# Shaping a nanobody against CheW

The target is the chemotaxis protein CheW from Dyella. Its site combines strands, which offer backbone hydrogen bonds and hydrophobic side chains, with loops carrying both charged and nonpolar residues.

Target sequence: MSDTPDTLRTRYLTLILGDDLYAVPLGAVKEIRGSCASVALEGVPPYVVGRLDQPGVAAPVVDLRRRLDMPQAHAGAPSVHVLLERGKRPLVVRADAVADVVDLGIPDEPGTTEGPDARADLAWLRGAAAAADRMVLMLDVDQLVAPADRAAVDAAIAADRARAA

Starting binder, a 123-residue nanobody: EVQLVESGGGLVQPGGSLRLSCAASGFTISRGAMSWVRQAPGKGLEWIGTIIIRGITFYNPSLKSLVTISRDNSKNTLYLQMNSLRAEDTATYYCAANKYFSSGTGSGDYDYWGQGTTVTVSS

Structure prediction before any mutation:
Amino acid sequence: MSDTPDTLRTRYLTLILGDDLYAVPLGAVKEIRGSCASVALEGVPPYVVGRLDQPGVAAPVVDLRRRLDMPQAHAGAPSVHVLLERGKRPLVVRADAVADVVDLGIPDEPGTTEGPDARADLAWLRGAAAAADRMVLMLDVDQLVAPADRAAVDAAIAADRARAA
Amino acid sequence: EVQLVESGGGLVQPGGSLRLSCAASGFTISRGAMSWVRQAPGKGLEWIGTIIIRGITFYNPSLKSLVTISRDNSKNTLYLQMNSLRAEDTATYYCAANKYFSSGTGSGDYDYWGQGTTVTVSS
């Protein structure tokens, strides 16, 4: 009948970046919007392109192509913004498009960076899973703002909120 | 129907190098995750490494300096380059297609396996 929280933990929203699929936990998705203007933030890493130009949204916008070290989309290409919330740090991710909701059969658990080849440049990656005839790269939402950058991003958001108040 | 066929095994002297191949059919390796796994005689399975989409690779830390995983998408073929081979590298080497791969643990589930190719490192 209805899903329990535990059965929802294996469902993911897939995002398109170039020719490949990426997944975020469905339970973390709060809102999906089309192209949105952003307001620049000072003192943030290049992959944080600002915050949404909307009152009451105090979350950084992570450009996934930049965060994942991918080529940038061509000028005028459409984009989507997905508001994610799964801890104390809401964030917005910018991707090329939203694809589907899929059940990967893999519970959404806190990511681990203690892999056999722990690499800071891949902290965003939780793993890979088959979905029908394609593999999907599972994003670690808690690592999309890199640990080394969290204090700066938090400070930039706080400073921006103080100006708006 | 997926088929994975390893080749390139054989006898090699200590200190030598060897490149194993895994030809895939029924499965596009550039759109999936592929692993190399080995089993020495009388031992359990040992994960060597995994390559996923976008060509991102992960390796068993104990083997990282000795091996390189690559692929040729035009031939739909996965490779394992092994260097500075030692007697303890004697094993049957398998390629496998992952259903799931965890970057955190290196463990995962495999949908398909090849039959294996045997490498013997001996004087």
């Amino acid at each position: 009948m209805s899903d329990t929280p535990d059965t929802l933990r294996t469902r993911y929203l897939t995002l398109i970046l170039g020719d490949d699929l990426y997944a975020v936990p469905l339970g973390a998705v709060k809102e999906i919007r089309g192209s949105c203007a952003s307001v620049a933030l000072e003192g943030v890493p290049p992959y944080v392109v600002g915050r949404l130009d909307q009152p009451g949204v105090a979350a950084p916008v992570v450009d996934l192509r930049r965060r994942l070290d991918m080529p940038q989309a061509h000028a005028g290409a459409p984009s989507v913004h997905v508001l994610l919330e799964r801890g104390k740090r809401p964030l917005v991710v910018r991707a090329d498009a939203v694809a589907d909701v899929v059940d990967l059969g893999i519970p959404d658990e806190p990511g681990t960076t203690e892999g056999p080849d722990a690499r800071a440049d891949l902290a965003w990656l939780r793993g890979a899973a088959a979905a029908a005839d394609r593999m999907v790269l599972m994003l670690d939402v808690d690592q999309l703002v890199a640990p080394a950058d969290r204090a700066a991003v938090d400070a930039a958001i706080a400073a921006d909120r103080a100006r708006a108040a | 129907e997926v088929q994975l066929v390893e080749s390139g095994g054989g006898l090699v002297q200590p200190g030598g190098s060897l490149r194993l191949s895994c030809a895939a059919s029924g499965f596009t390796i550039s759109r999936g995750a592929m692993s190399w796994v080995r089993q020495a005689p009388g031992k359990g399975l040992e994960w060597i490494g995994t390559i996923i989409i976008r060509g991102i690779t992960f390796y068993n830390p104990s083997l990282k300096s000795l091996v390189t995983i690559s692929r040729d998408n035009s031939k739909n073929t996965l490779y394992l380059q092994m260097n500075s081979l030692r007697a303890e590298d004697t094993a049957t080497y398998y390629c496998a297609a992952n259903k799931y791969f965890s970057s955190g643990t290196g463990s995962g589930d495999y949908d398909y396996w090849g039959q294996g190719t045997t490498v013997t490192v001996s004087s």

Every structure and every effect on binding here comes from computation, not experiment. Numbering is sequential along each chain, without an antibody scheme. Each change is made to the working design, the best binder so far.

## F58L and S103A

Problem: Binder F58, in CDR2, rests against target D117, L122 and L125. Binder S103, in CDR3, hydrogen-bonds to the target backbone at L125 and R126. What do F58L and S103A do to predicted affinity?

Solution: They raise it, and both enter the working design. L58 keeps only the D117 contact, while A103 nestles against L125 and R126, retaining the backbone-to-backbone bond with R126. Binder I53 gains target M135. The serine hydroxyl seems dispensable, but neither change can take sole credit.

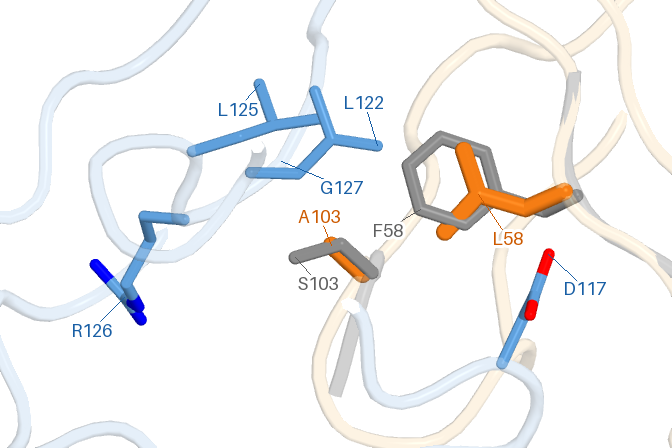
F58L and S103A near target D117, L122, L125 and R126, with old side chains gray, new ones orange and target residues blue. Each close-up shows one of several predicted models, with close polar atoms joined by dashes; a bond that most other predictions lack is treated as absent in the text.

## Y100I and F101W

Problem: In CDR3, Y100 lies against target I106, A129 and M138, and binder F101 pairs its backbone with target A128. Is predicted binding impaired by Y100I with F101W?

Solution: Yes, severely, and no reliable pose emerges. Isoleucine may cover too little of the hydrophobic patch, or tryptophan may crowd the paired backbones.

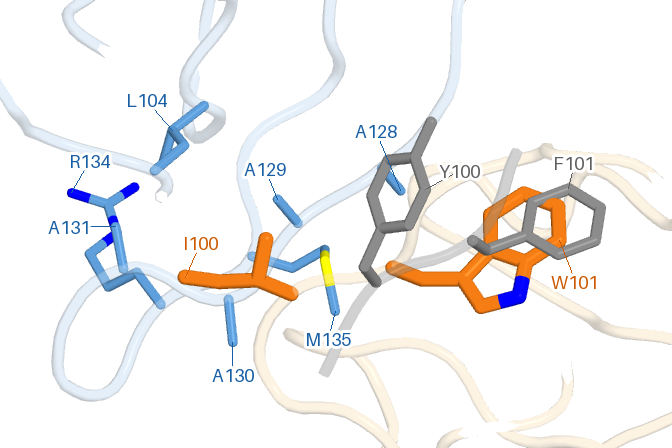
Y100I and F101W laid onto the earlier pose, near target A128, A129, A130 and M135.

## I52L and Y100R

Problem: In CDR2, I52 contacts target L125 and L137, while binder Y100 covers its hydrophobic patch. What happens if we choose I52L and Y100R?

Solution: Predicted binding gets much weaker. In a different pose, R100 forms a salt bridge with target D20, and L52 only grazes target A128, M135 and L137. A charge probably suits the tyrosine's patch poorly, though I52L may share the blame.

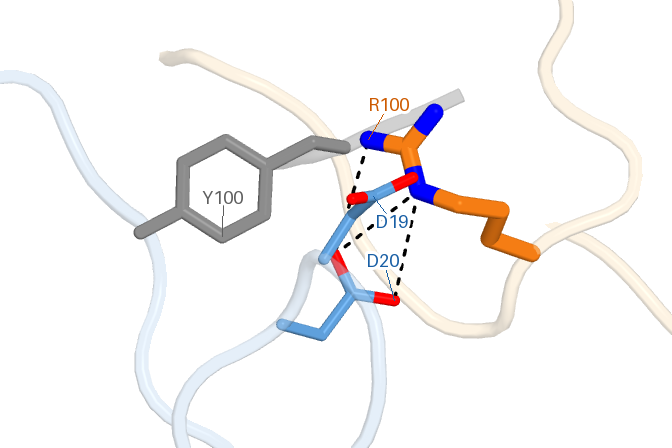
Y100R near target D19 and D20, with the old binder laid onto the new pose.

## I52L and S102G

Problem: Binder I52 meets two target leucines, while S102, in CDR3, brushes target R126 and G127. Does I52L with S102G affect binding at all?

Solution: Yes, it greatly weakens predicted binding, leaving the pose uncertain. Leucine's different branching may fit badly, or glycine may loosen the loop.

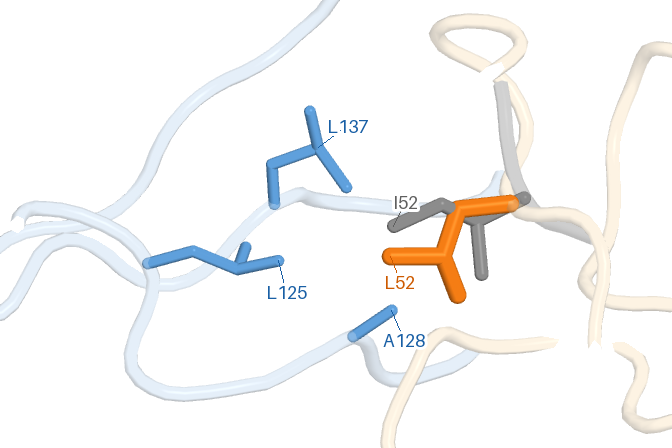
I52L laid onto the earlier pose, near target L125, A128 and L137.

## T105V

Problem: Binder T105, in CDR3, lightly touches target P116. Does T105V weaken or strengthen the modelled grip?

Solution: It weakens it. V105 makes no lasting target contact. Valine replaces a hydroxyl with a methyl, so polarity may help here, but the contacts explain little.

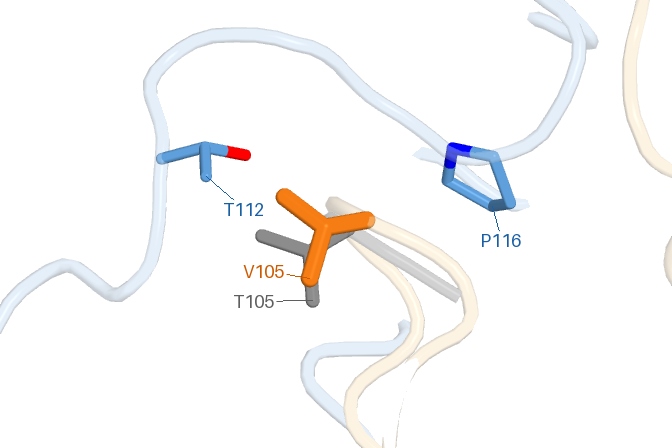
T105V near target T112 and P116.

## L58G

Problem: Binder L58 leans on target D117. Which word fits predicted binding after L58G: stronger or weaker?

Solution: Weaker. G58 scarcely reaches D117, binder I52 loses target L125, and binder T57 loses its backbone hydrogen bond to target R119. A side chain here probably steadies CDR2.

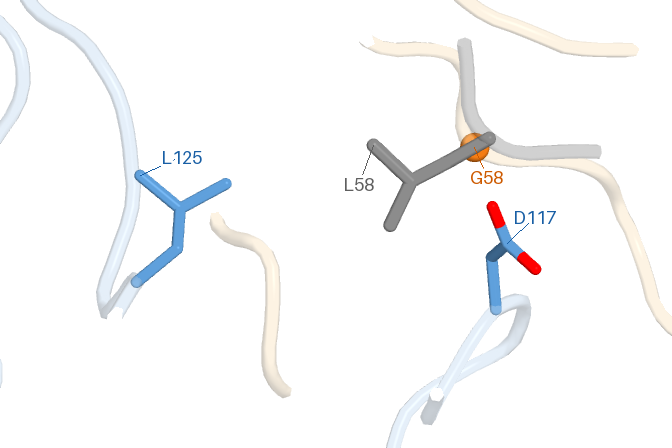
L58G near target D117 and L125.

## L58Y

Problem: Start again from binder L58 against target D117. What does L58Y do to predicted affinity?

Solution: It leaves it about the same, so leucine stays. Y58 reaches target L122 and L125, and binder I56 gains L125. However, binder I52 loses target L125 and L137, and binder R54 loses target M70. The gains and losses plausibly cancel.

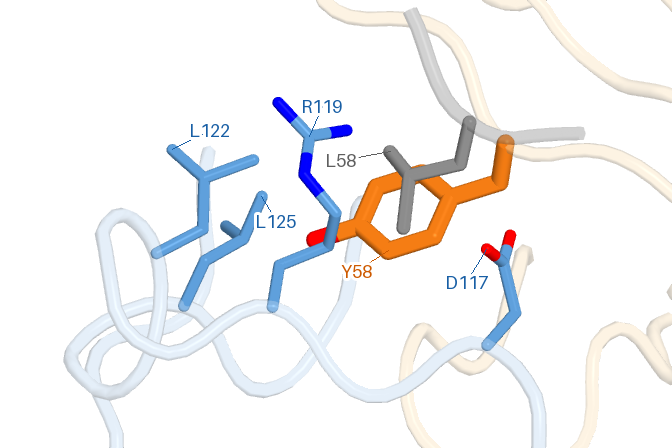
L58Y near target D117, R119, L122 and L125.

## A33F and G106W

Problem: A33, in CDR1, skims target M135, and G106, in CDR3, skims target P116. Do A33F and G106W impair predicted binding?

Solution: Yes, greatly, and the binder cannot be placed with confidence. Light contact need not mean spare room: either bulky aromatic could clash or distort its loop.

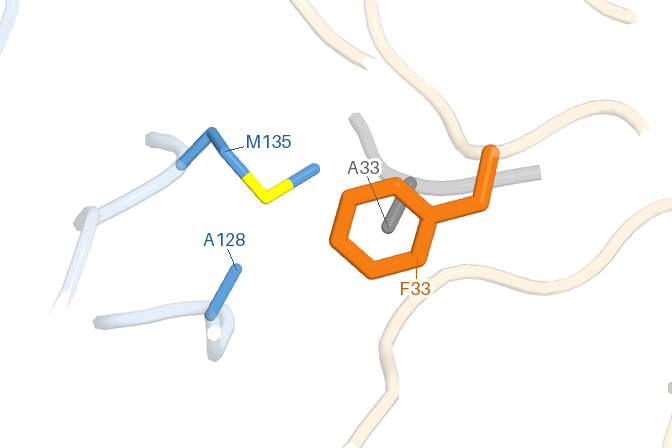
A33F near target A128 and M135.

## R54N and F101T

Problem: R54, in CDR2, hydrogen-bonds to the backbone of target L68 and rests on target M70. Binder F101 pairs with target A128. What happens with R54N and F101T?

Solution: Predicted binding falls sharply, with no dependable pose. Asparagine may be too short to replace arginine, although the threonine's effect cannot be separated.

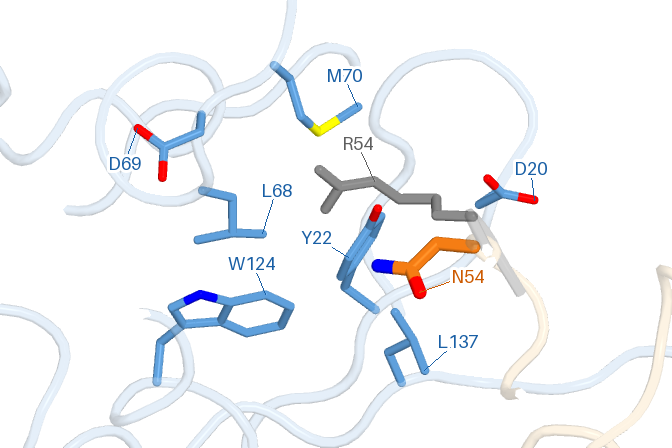
R54N laid onto the earlier pose, near target D20, Y22, L68 and M70.

## F101V

Problem: Binder F101 holds target A128 through a backbone hydrogen bond. Does F101V alone do anything to binding?

Solution: Yes, it strengthens predicted binding and joins the working design. The A128 bond persists, though binder I52 loses target L125, and binder L58 and Y59 lose their packing and backbone bond, respectively, with target D117. The contacts do not explain the gain; perhaps β-branched valine favors the extended backbone needed for pairing.

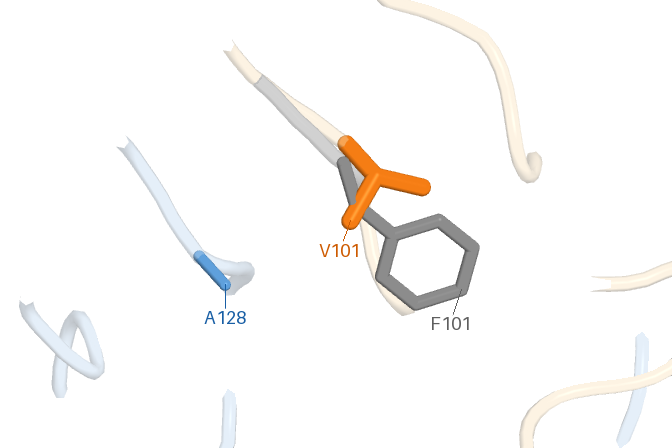
F101V beside target A128.

## A103L

Problem: Binder A103 sits against target L125 and R126. Does A103L weaken or strengthen the computed grip?

Solution: It weakens it greatly. Yet L103 contacts target L122 and L125 and keeps the R126 backbone bond, while binder R31 gains a backbone bond with target M135. These contacts hardly explain the loss, but leucine may be too large where serine and alanine fit.

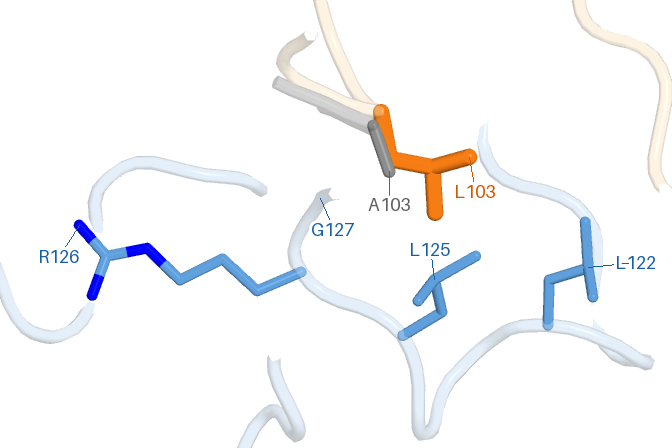
A103L near target L122, L125, R126 and G127.

## R54K

Problem: Binder R54 now hydrogen-bonds to target Y22, besides holding target L68 and M70. Is predicted binding stronger or weaker with R54K?

Solution: Weaker. K54 trades those partners for a salt bridge with target D20 and contact with target L137. Positive charge alone seems insufficient; arginine's reach and multiple hydrogen-bond donors probably matter.

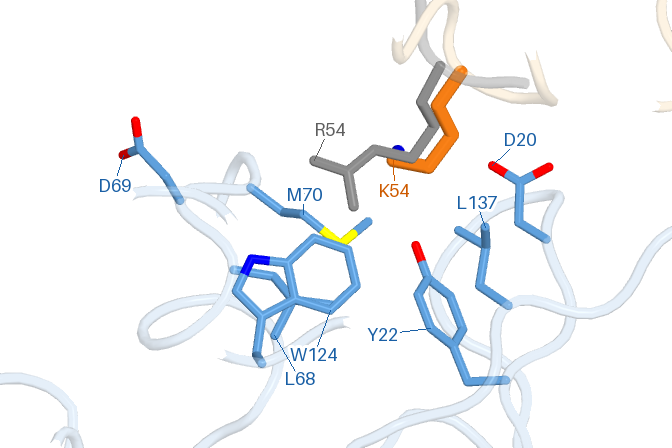
R54K near target D20, Y22, L68, M70 and L137.

## R31Y and G106F

Problem: R31, in CDR1, just reaches target M135, and binder G106 grazes target P116. What do R31Y and G106F do to expected affinity?

Solution: They reduce it drastically, and no trustworthy pose remains. Both designs with an aromatic at binder position 106 fare badly, which hints that glycine is needed, but neither isolates that change.

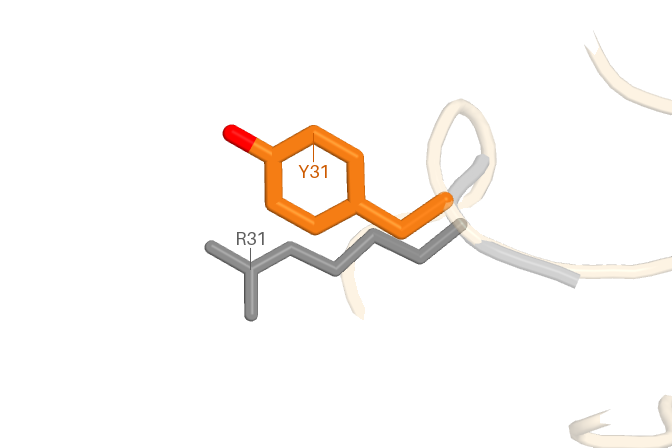
R31Y, with no target residue close enough to be drawn.

## K99N and V101Q

Problem: In CDR3, K99 and V101 pair their backbones with target A130 and A128. Is modelled binding impaired by K99N with V101Q?

Solution: Yes, heavily, and the pose is unresolved. Both new residues could make the same backbone bonds in principle, but their side chains may favor another loop shape.

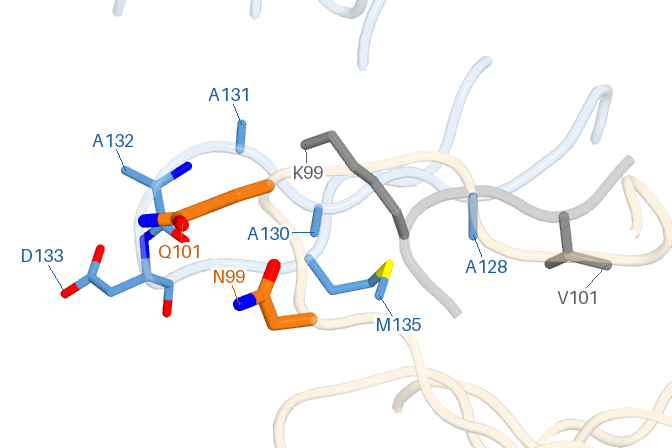
K99N and V101Q laid onto the earlier pose, near target A128, A130 and M135.

## Y100M

Problem: Binder Y100 spans target I106, A129 and M138. What happens if we go with Y100M?

Solution: Predicted binding gets weaker. M100 retains only I106, and binder R31 comes near the similarly charged target R134. A broad ring probably covers this patch better than a flexible chain.

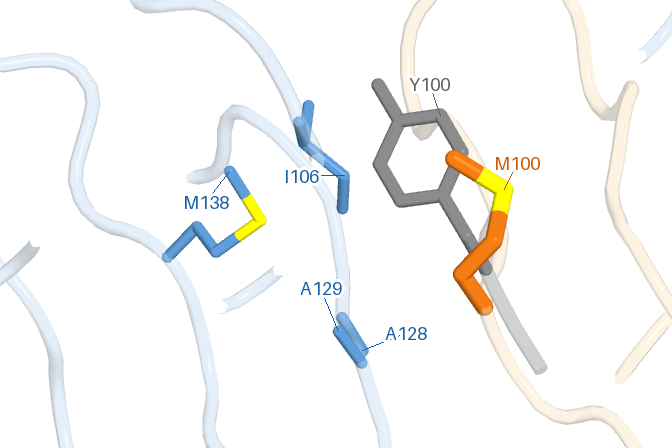
Y100M near target I106, A129 and M138.

## Y59A and T105V

Problem: Y59, in CDR2, brushes target P116 and D117, and binder T105 also brushes P116. Do Y59A and T105V matter to binding?

Solution: Yes, predicted binding is far weaker. A59 grazes target P116, V105 grazes target E114, and binder A33 loses target M135. T105V alone costs less in an earlier working design, so the tyrosine may also support CDR2.

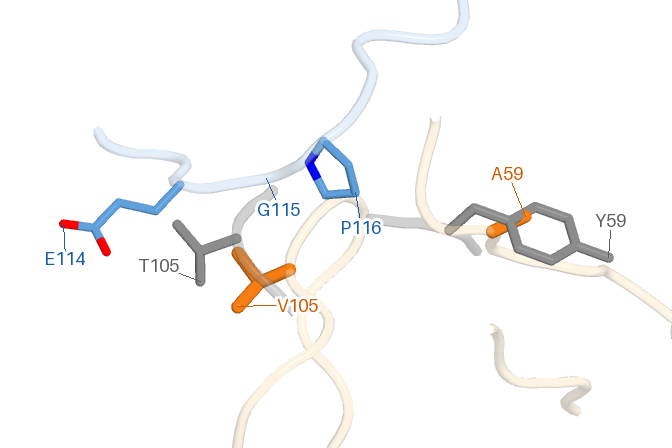
Y59A and T105V near target E114, G115 and P116.

## The final design: F58L, F101V and S103A

The best design overall carries these three changes. It is predicted to bind far better than the start, with a confidently modelled interface.

Final sequence: EVQLVESGGGLVQPGGSLRLSCAASGFTISRGAMSWVRQAPGKGLEWIGTIIIRGITLYNPSLKSLVTISRDNSKNTLYLQMNSLRAEDTATYYCAANKYVSAGTGSGDYDYWGQGTTVTVSS

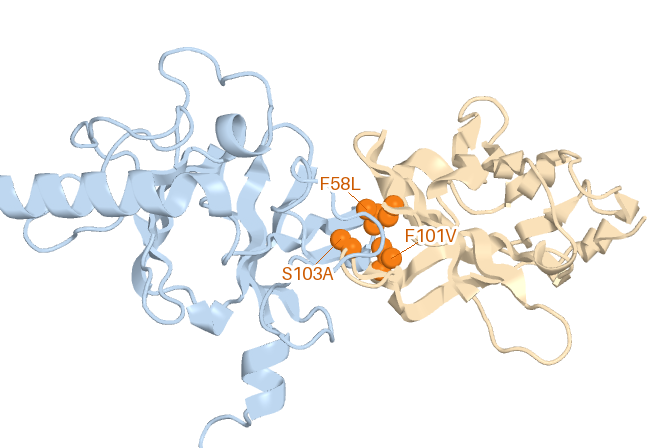
The whole final complex, with the target pale blue, the binder pale orange and side chains that differ from the start as orange spheres.

## What this target wants

The predictions favor a CDR3 whose backbone at positions 99, 101 and 103 pairs with target A130, A128 and R126. Along it, they prefer tyrosine at 100 to cover target I106, A129 and M138, valine over phenylalanine at 101, and a small residue at 103.

In CDR2, they favor arginine at 54 for target Y22, L68 and M70, and leucine or tyrosine over glycine at 58. Binder isoleucines 52, 53 and 56 cover hydrophobic target surface including L122, W124, M135 and L137. From the framework, W47 and P61 meet target P116, and K64 forms a salt bridge with target D117, though no change tests these contacts.

The predictions discourage leucine at binder position 103, lysine at 54, methionine at 100 and valine at 105. Less certainly, because the changes come in pairs, they also discourage I52L, Y59A, polar residues at 101, and large aromatics in place of binder A33 or G106.